Q: The target is a DUF465 domain-containing protein, with this sequence: MSFSPRMEETEVLRVKLEMLRREHRDLDEAIQALDARGTGDMLMIRRLKKQKLMLKDQIAAIADRILPDIIA

The starting nanobody, numbered sequentially along its chain, is: QVQLVESGGRLVQTGGSLRLSCAASGDTSGVDIMGWFRQAPGKEREFVAAILLEVDLTYYADSVAGRFTISRDNAKNTVALQMNSLKPEDTAIYYCAAFDIRPGHPIKDYWGQGTQVTVSS

Predicted starting complex, target first:
């Protein structure tokens, strides 16, 4: 990740959104891989799904700040 | 470059339902958001619905919330707009749009040719 001292607020939010989307994707892939292994990992899978939901909430908050520029 | 093709627009009765589809092709790797806009005769184009890809987070204009549903099919690069409880006020040309909002780049937008939806009383 690279930052510029002249980066606009919207651009900072877009960087943060992309980082969170990558984390969500990585977590989703981890959950799918563990789920394929079977029932021995159920507690861990449930904890990871909770983390994935928290990431989705964070993504929603950032996206709400960006979407007015696109929609308008 | 992204090409968008809408389908499904037609004449329906008030209270009816209709499903629009939008297929995206070309270099879609940077597309972050897809959505629907509409333009009625003599009015400005207005936002209808959007979906943030990867996490299926959806947004709706107040005028369609609760009646319209946007969804996607990752396997086919297709988004759909399910329109229920249609009103004459929903009559418009419906446009599919795709947006690339990657950091460090200007926002890029791509637009389809539109599909006509007509709701009769």
């Amino acid at each position: 990740m690279s930052f510029s001292p002249r980066m606009e607020e919207t651009e900072v939010l877009r960087v943060k959104l992309e980082m969170l989307r990558r984390e969500h994707r990585d977590l989703d892939e981890a959950i799918q891989a563990l789920d394929a292994r079977g029932t021995g990992d159920m507690l861990m899978i449930r904890r990871l799904k909770k983390q994935k939901l928290m990431l989705k909430d964070q993504i929603a908050a950032i996206a709400d700040r960006i979407l007015p520029d696109i929609i308008a | 470059q992204v090409q968008l093709v809408e389908s499904g627009g037609r004449l329906v009765q008030t209270g009816g339902s209709l499903r629009l589809s939008c297929a995206a092709s070309g270099d879609t790797s940077g597309v972050d958001i897809m959505g629907w806009f509409r333009q009625a005769p003599g009015k400005e184009r207005e936002f209808v619905a959007a979906i943030l890809l990867e996490v299926d987070l959806t947004y709706y204009a107040d005028s369609v919330a609760g009646r319209f549903t946007i969804s996607r099919d990752n396997a086919k690069n297709t988004v759909a707009l399910q329109m229920n409880s249609l009103k004459p006020e929903d009559t418009a040309i419906y446009y599919c749009a795709a947006f690339d909002i990657r950091p460090g780049h200007p926002i890029k937008d791509y637009w389809g040719q539109g599909t006509q939806v007509t709701v009769s009383s």

A: All structures and binding effects discussed here are computed, not measured.

Q: The first candidate makes F99K/R102Q/G104Y in the binder's CDR3. F99 rests on target I70, while R102 and G104 form backbone hydrogen bonds to target R14 and E11. What happens?

A: It is more likely to bind, by the model, and becomes the incumbent. Those contacts survive, and on the target K99 adds a hydrogen bond to I70's backbone, Q102 adds one to E18, and Y104 packs against V15. Any of these could contribute.

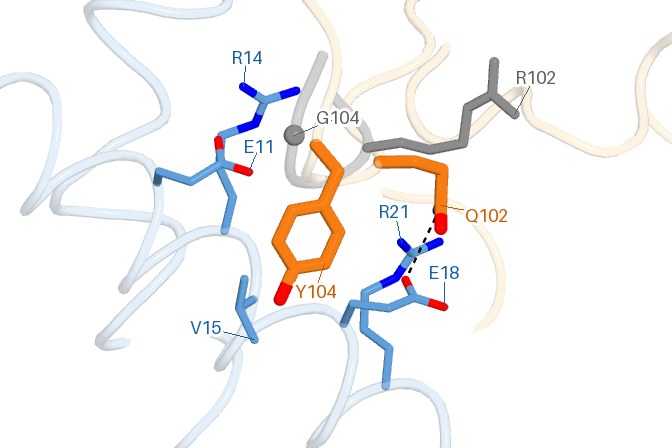
R102Q/G104Y beside target E11, R14, V15 and E18, with old side chains gray, new ones orange and target residues blue. Dashes in these pictures mark polar contacts in a single prediction; the text follows the consensus of the predictions, so the two can differ.

Q: What about D32N/Y59I/P103S? In CDR1, D32 forms a salt bridge with target R21. In CDR2, Y59 hydrogen-bonds to target D64 and touches L67. P103 sits against target R14, V15 and E18.

A: That is a large predicted loss. The model cannot place this candidate reliably, so its contacts are unknown. Removing a charge, an aromatic hydroxyl and a rigid ring together leaves several possible causes.

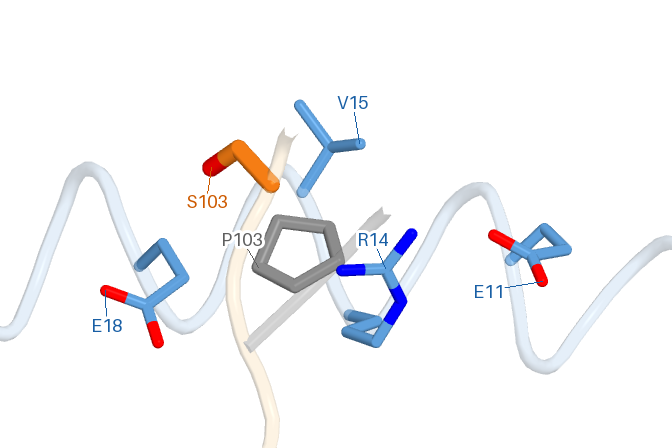
P103S with target E11, R14, V15 and E18.

Q: L57D/P103G changes that proline and a CDR2 leucine lying against target K56, I59 and A60. How does it fare?

A: It is far inferior by the score, again without a dependable pose. Aspartate may suit a largely nonpolar patch poorly, and glycine may loosen CDR3.

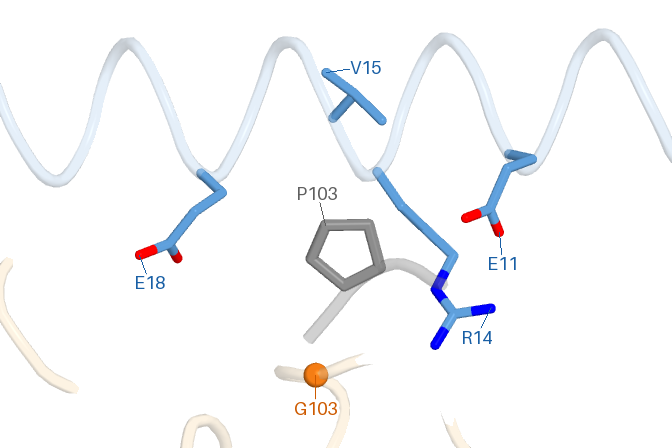
P103G laid onto the incumbent's pose, with target E11, R14, V15 and E18.

Q: Y59K/I107N replaces the tyrosine contacting target D64 and L67, and a CDR3 isoleucine packed on target I70. What follows?

A: The candidate is less likely to bind, by the model. K59 still touches target L67 but makes no bond to D64, despite their opposite charges. N107 leaves target I70 and only grazes R14. Losing that packing and hydrogen bonding plausibly costs something.

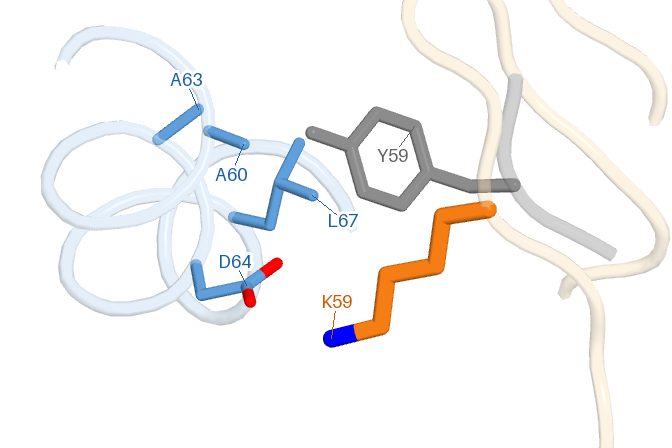
Y59K with target A60, A63, D64 and L67.

Q: And L52Q/Y104Q? L52, in CDR2, only brushes target R21, I59 and A63. Y104 has its backbone bond to target E11 and covers V15.

A: The predicted loss is large. Q52 remains in faint contact, while Q104 trades both tyrosine contacts for a hydrogen bond to target E18. The bonds from Y59 to target D64 and from Q102 to target E18 also disappear. One new polar contact apparently cannot compensate.

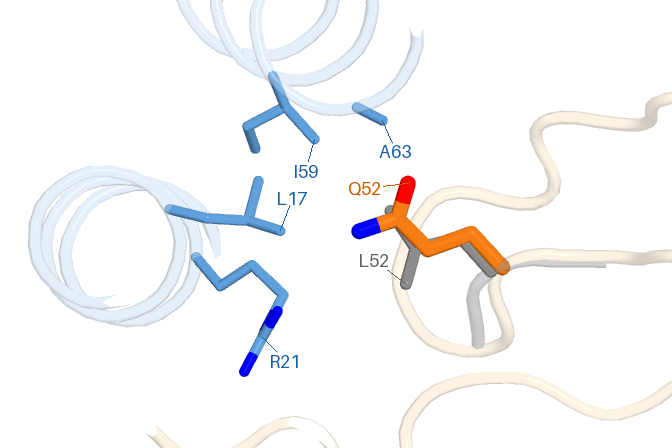
L52Q with target L17, R21, I59 and A63.

Q: Next comes L57I/Q102R. L57 touches target K56, I59 and A60, and Q102 bonds to target R14 and E18. What does the model say?

A: The two designs are about level by the score, and the incumbent stays. Isoleucine, similarly sized and nonpolar, keeps all the leucine's partners. R102 keeps the backbone bond to target R14 but not the bond to E18, which seems dispensable here.

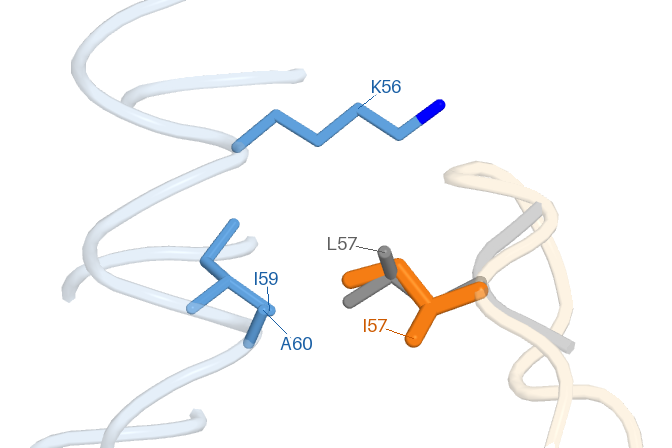
L57I with target K56, I59 and A60.

Q: E54D/L57F/P103R shortens a CDR2 glutamate that pairs with target R21 and R25. It also enlarges the leucine by target I59 and the proline by target V15. The result?

A: It is much less likely to bind, by the model, and no trustworthy pose emerges. Arginine might crowd or repel target R14, but that is conjecture with these substitutions bundled.

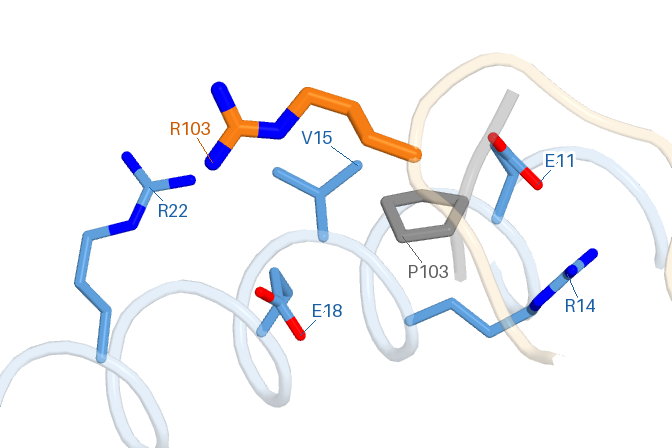
P103R laid onto the incumbent's pose, with target E11, R14, V15, E18 and R22.

Q: How about D32N/P103T, at the salt bridge to target R21 and the proline against target R14, V15 and E18?

A: This gives a large predicted loss. N32 touches target R21 without the charge pairing, and T103 retains only target V15. Neighboring I101 and Q102 lose their bonds to target R14 and E18, respectively, suggesting that proline helps shape the loop.

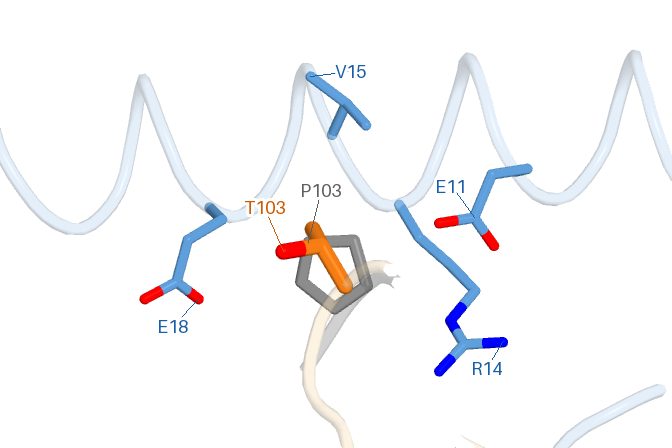
P103T with target E11, R14, V15 and E18.

Q: A50Y/L57W/Q102Y introduces aromatic rings. A50, in CDR2, has no stable contact, L57 lies on target K56, I59 and A60, and Q102 bonds to target R14 and E18. Where does it land?

A: It is inferior by the score. On the target, Y50 reaches I71, W57 spreads over A60, A63, L67 and P68 and bonds to D64, and Y102 keeps the R14 bond while packing on E18. But framework F37 loses target I71, and Y59 loses target D64 and L67. The new rings seem to displace existing contacts.

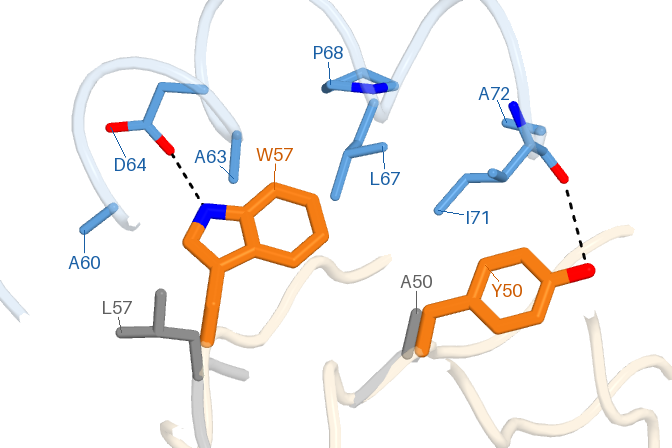
L57W/A50Y with target A60, A63, D64, L67, P68 and I71.

Q: In I33M/E54D, the CDR1 isoleucine only skims target L67 and I70, and the glutamate forms salt bridges with target R21 and R25. What is predicted?

A: A gain, making this the incumbent. M33 still only skims the same residues. D54 packs and pairs with target R21 but gives up R25, and I101 loses its bond to target R14. These contacts do not explain the improvement.

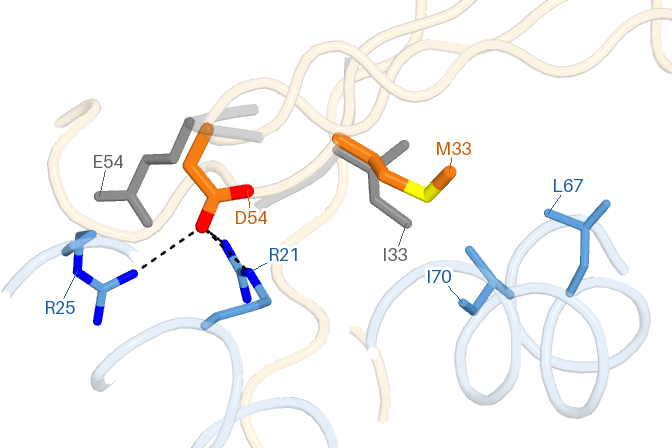
E54D/I33M with target R21, R25, L67 and I70.

Q: P103K/Y104T alters adjacent CDR3 residues that together contact target E11, R14, V15 and E18. How does it compare?

A: By the score, it is far inferior. K103 makes only a backbone bond to target R14, and T104 has little contact. Q102 and H105 both lose their backbone bonds to target R14. The two rings probably help seat the loop on this helix.

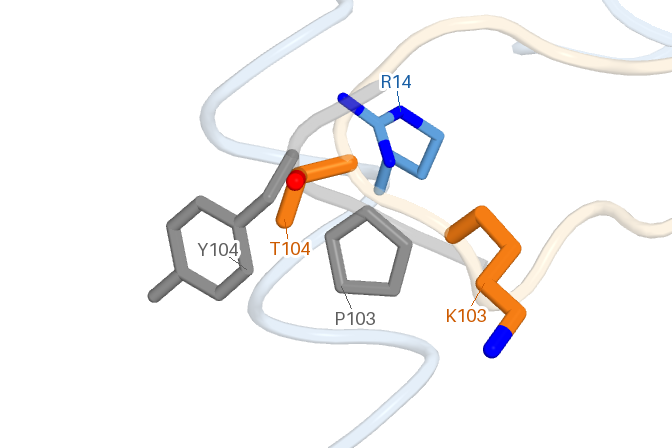
P103K/Y104T near target R14, with the old binder laid onto the new pose.

Q: What of Y59N/Q102E? Y59 engages target D64 and L67, and Q102 engages target R14 and E18.

A: The model rates it much less likely to bind. The shorter N59 scarcely reaches either partner. E102 keeps its backbone bond but puts a negative charge beside target E18. Lost packing and repulsion could both contribute.

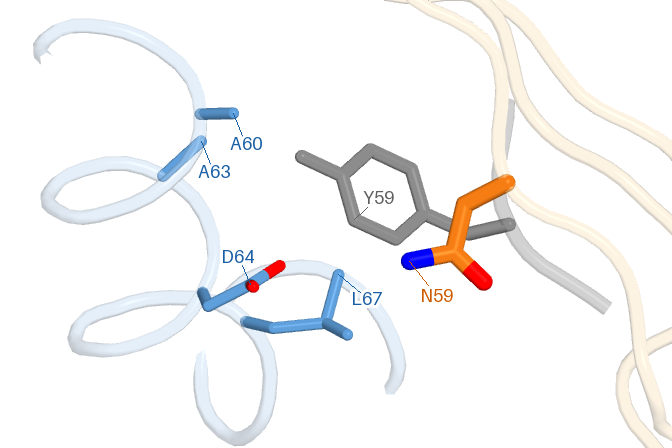
Y59N with target A60, A63, D64 and L67.

Q: M33I/Q102R restores two starting residues. M33 lightly touches target L67 and I70, and Q102 has its bonds to target R14 and E18. What happens?

A: A large predicted loss follows. I33 grazes only target I70, R102 lacks the bond to target E18, and I101 regains its bond to target R14. These small changes hardly explain the drop. Q102R appeared in a level candidate earlier, so methionine or the surrounding residues may matter.

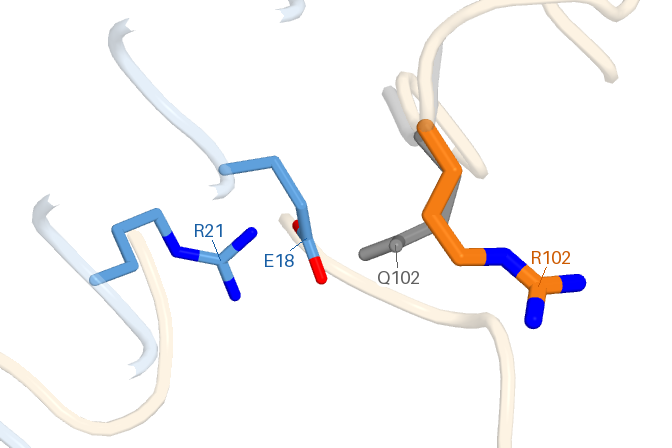
Q102R with target E18 and R21.

Q: M33L/Y104L puts leucines at the light contact with target L67 and I70 and at the tyrosine's site on target E11 and V15. How does that go?

A: This one is inferior by the score. L33 packs on target L67, and L104 keeps the backbone bond while packing on target E11 and V15. D54 loses its packing on target R21, but contacts increase overall, so they offer no clear explanation.

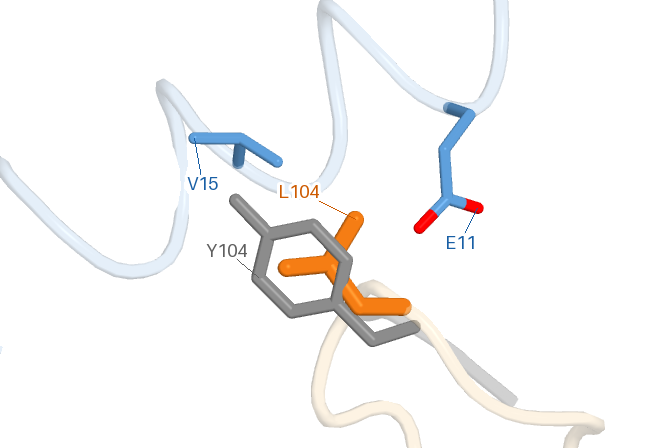
Y104L with target E11 and V15.

Q: Consider Q102R/Y104G/H105Y. Q102 and H105 make backbone bonds to target R14, Q102 also bonds to target E18, and Y104 contacts target E11 and V15. What is the verdict?

A: It is a predicted loss. The backbone bonds persist, but the side-chain contacts with target E18 and V15 go. Y59 also loses its bond to target D64, and D32 sits near the like-charged target E18. Backbone bonding alone seems insufficient.

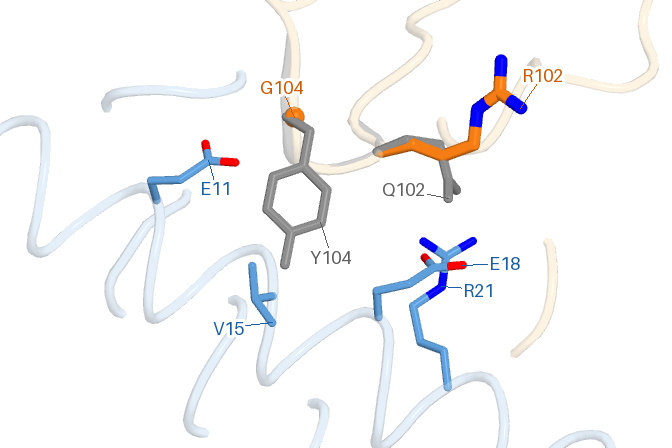
Q102R/Y104G with target E11, V15, E18 and R21.

Q: D54W/D109S removes two acids. D54 packs and pairs with target R21, while D109, in CDR3, has no lasting contact. What comes of it?

A: It is superior by the score and becomes the incumbent. W54 packs on target L17 and R21, I101 regains its bond to target R14, and S109 stays out of contact. Both D54's and D32's salt bridges to target R21 vanish. A broad ring over leucine and arginine's long side chain may outweigh them, though D109S could also contribute.

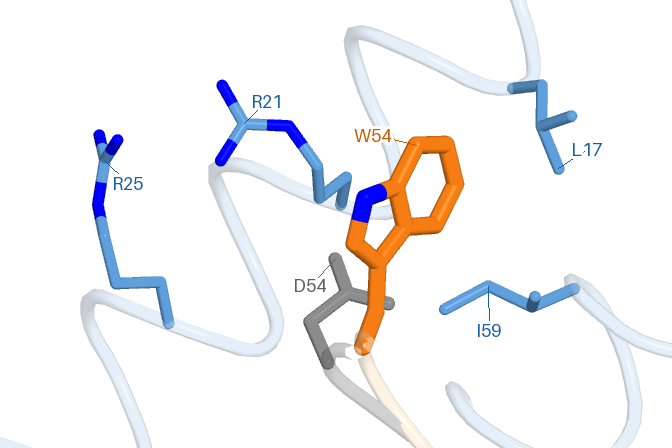
D54W with target L17, R21, R25 and I59.

Q: And W54D/D56G/H105Q? W54 covers target L17 and R21, the binder's D56 in CDR2 makes no steady contact, and H105 has its backbone bond to target R14.

A: By the model, it is far less likely to bind. The pose shifts, D54 and G56 make no steady contact, and Q105 bonds to target R65 instead. V55 loses target K56, and Y59 loses its bond to target D64. Aspartate at 54 served in an earlier incumbent, so the other substitutions may share responsibility.

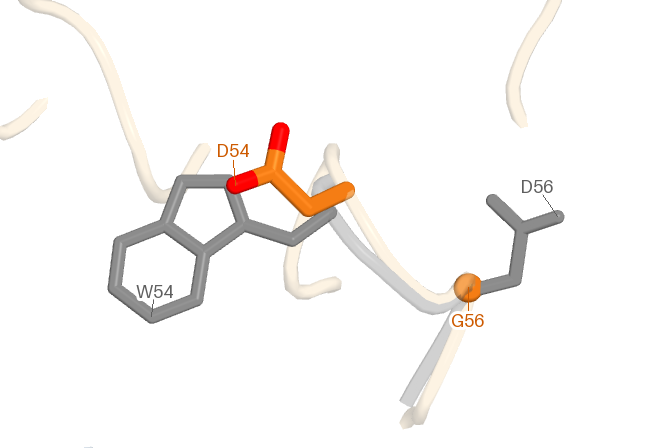
W54D/D56G, with the old binder laid onto the new pose and no target residue near enough to draw.

Q: L57D/Y59R/I107R introduces charges where L57 touches target A60, Y59 contacts target D64 and L67, and I107 packs on target D69 and I70. How does it fare?

A: The result is a large predicted loss. D57 makes little contact. R59 forms a salt bridge with target D64, and R107 with target E11 and D69, but R107 also crowds the positively charged target R14. Q102 and H105 lose their bonds to that arginine, and V55 its bond to target K56. The salt bridges apparently cannot replace these.

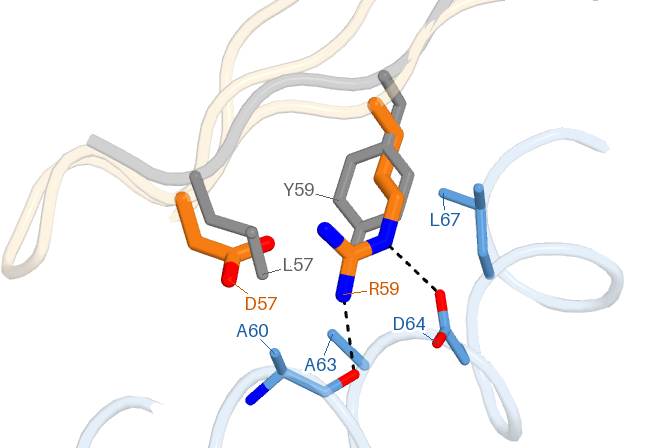
Y59R/L57D with target A60, A63, D64 and L67.

Q: Which design is best overall?

A: The incumbent carrying I33M/E54W/F99K/R102Q/G104Y/D109S, which is far superior to the start by the score and has a confidently predicted interface: QVQLVESGGRLVQTGGSLRLSCAASGDTSGVDMMGWFRQAPGKEREFVAAILLWVDLTYYADSVAGRFTISRDNAKNTVALQMNSLKPEDTAIYYCAAKDIQPYHPIKSYWGQGTQVTVSS

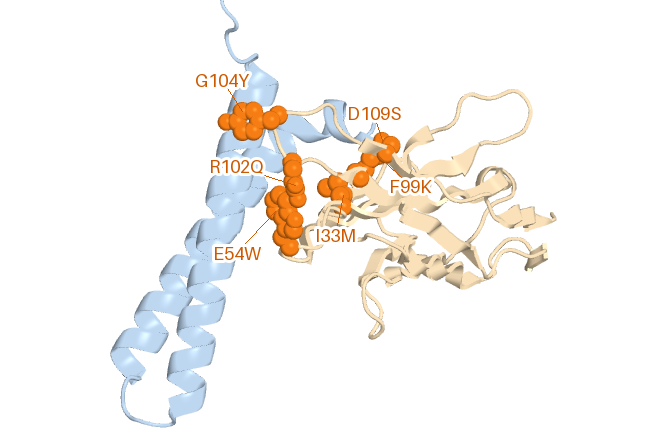
The final complex, with the target pale blue, the binder pale orange and side chains differing from the start as orange spheres.

Q: What does this target want from a binder?

A: The predictions favor a CDR3 whose residues 101 to 105 hold backbone bonds to target R14 and E11, with proline at 103 and tyrosine at 104 covering target V15. Every candidate replacing either fares worse, though always alongside other substitutions.

In CDR2, they favor tryptophan at 54 over target L17 and R21, V55 against target H24, K56 and I59, a medium aliphatic side chain at 57 by target A60, and tyrosine at 59 spanning target D64 and L67. Target I70 takes packing from M33, I101, I107 and K99, which also bonds to its backbone, while framework F37 and F47 cover target I71.

The predictions discourage acids at 57 or 102, extra positive charge beside target R14, and bulky rings that displace established contacts. More contacts or salt bridges do not by themselves bring a predicted gain.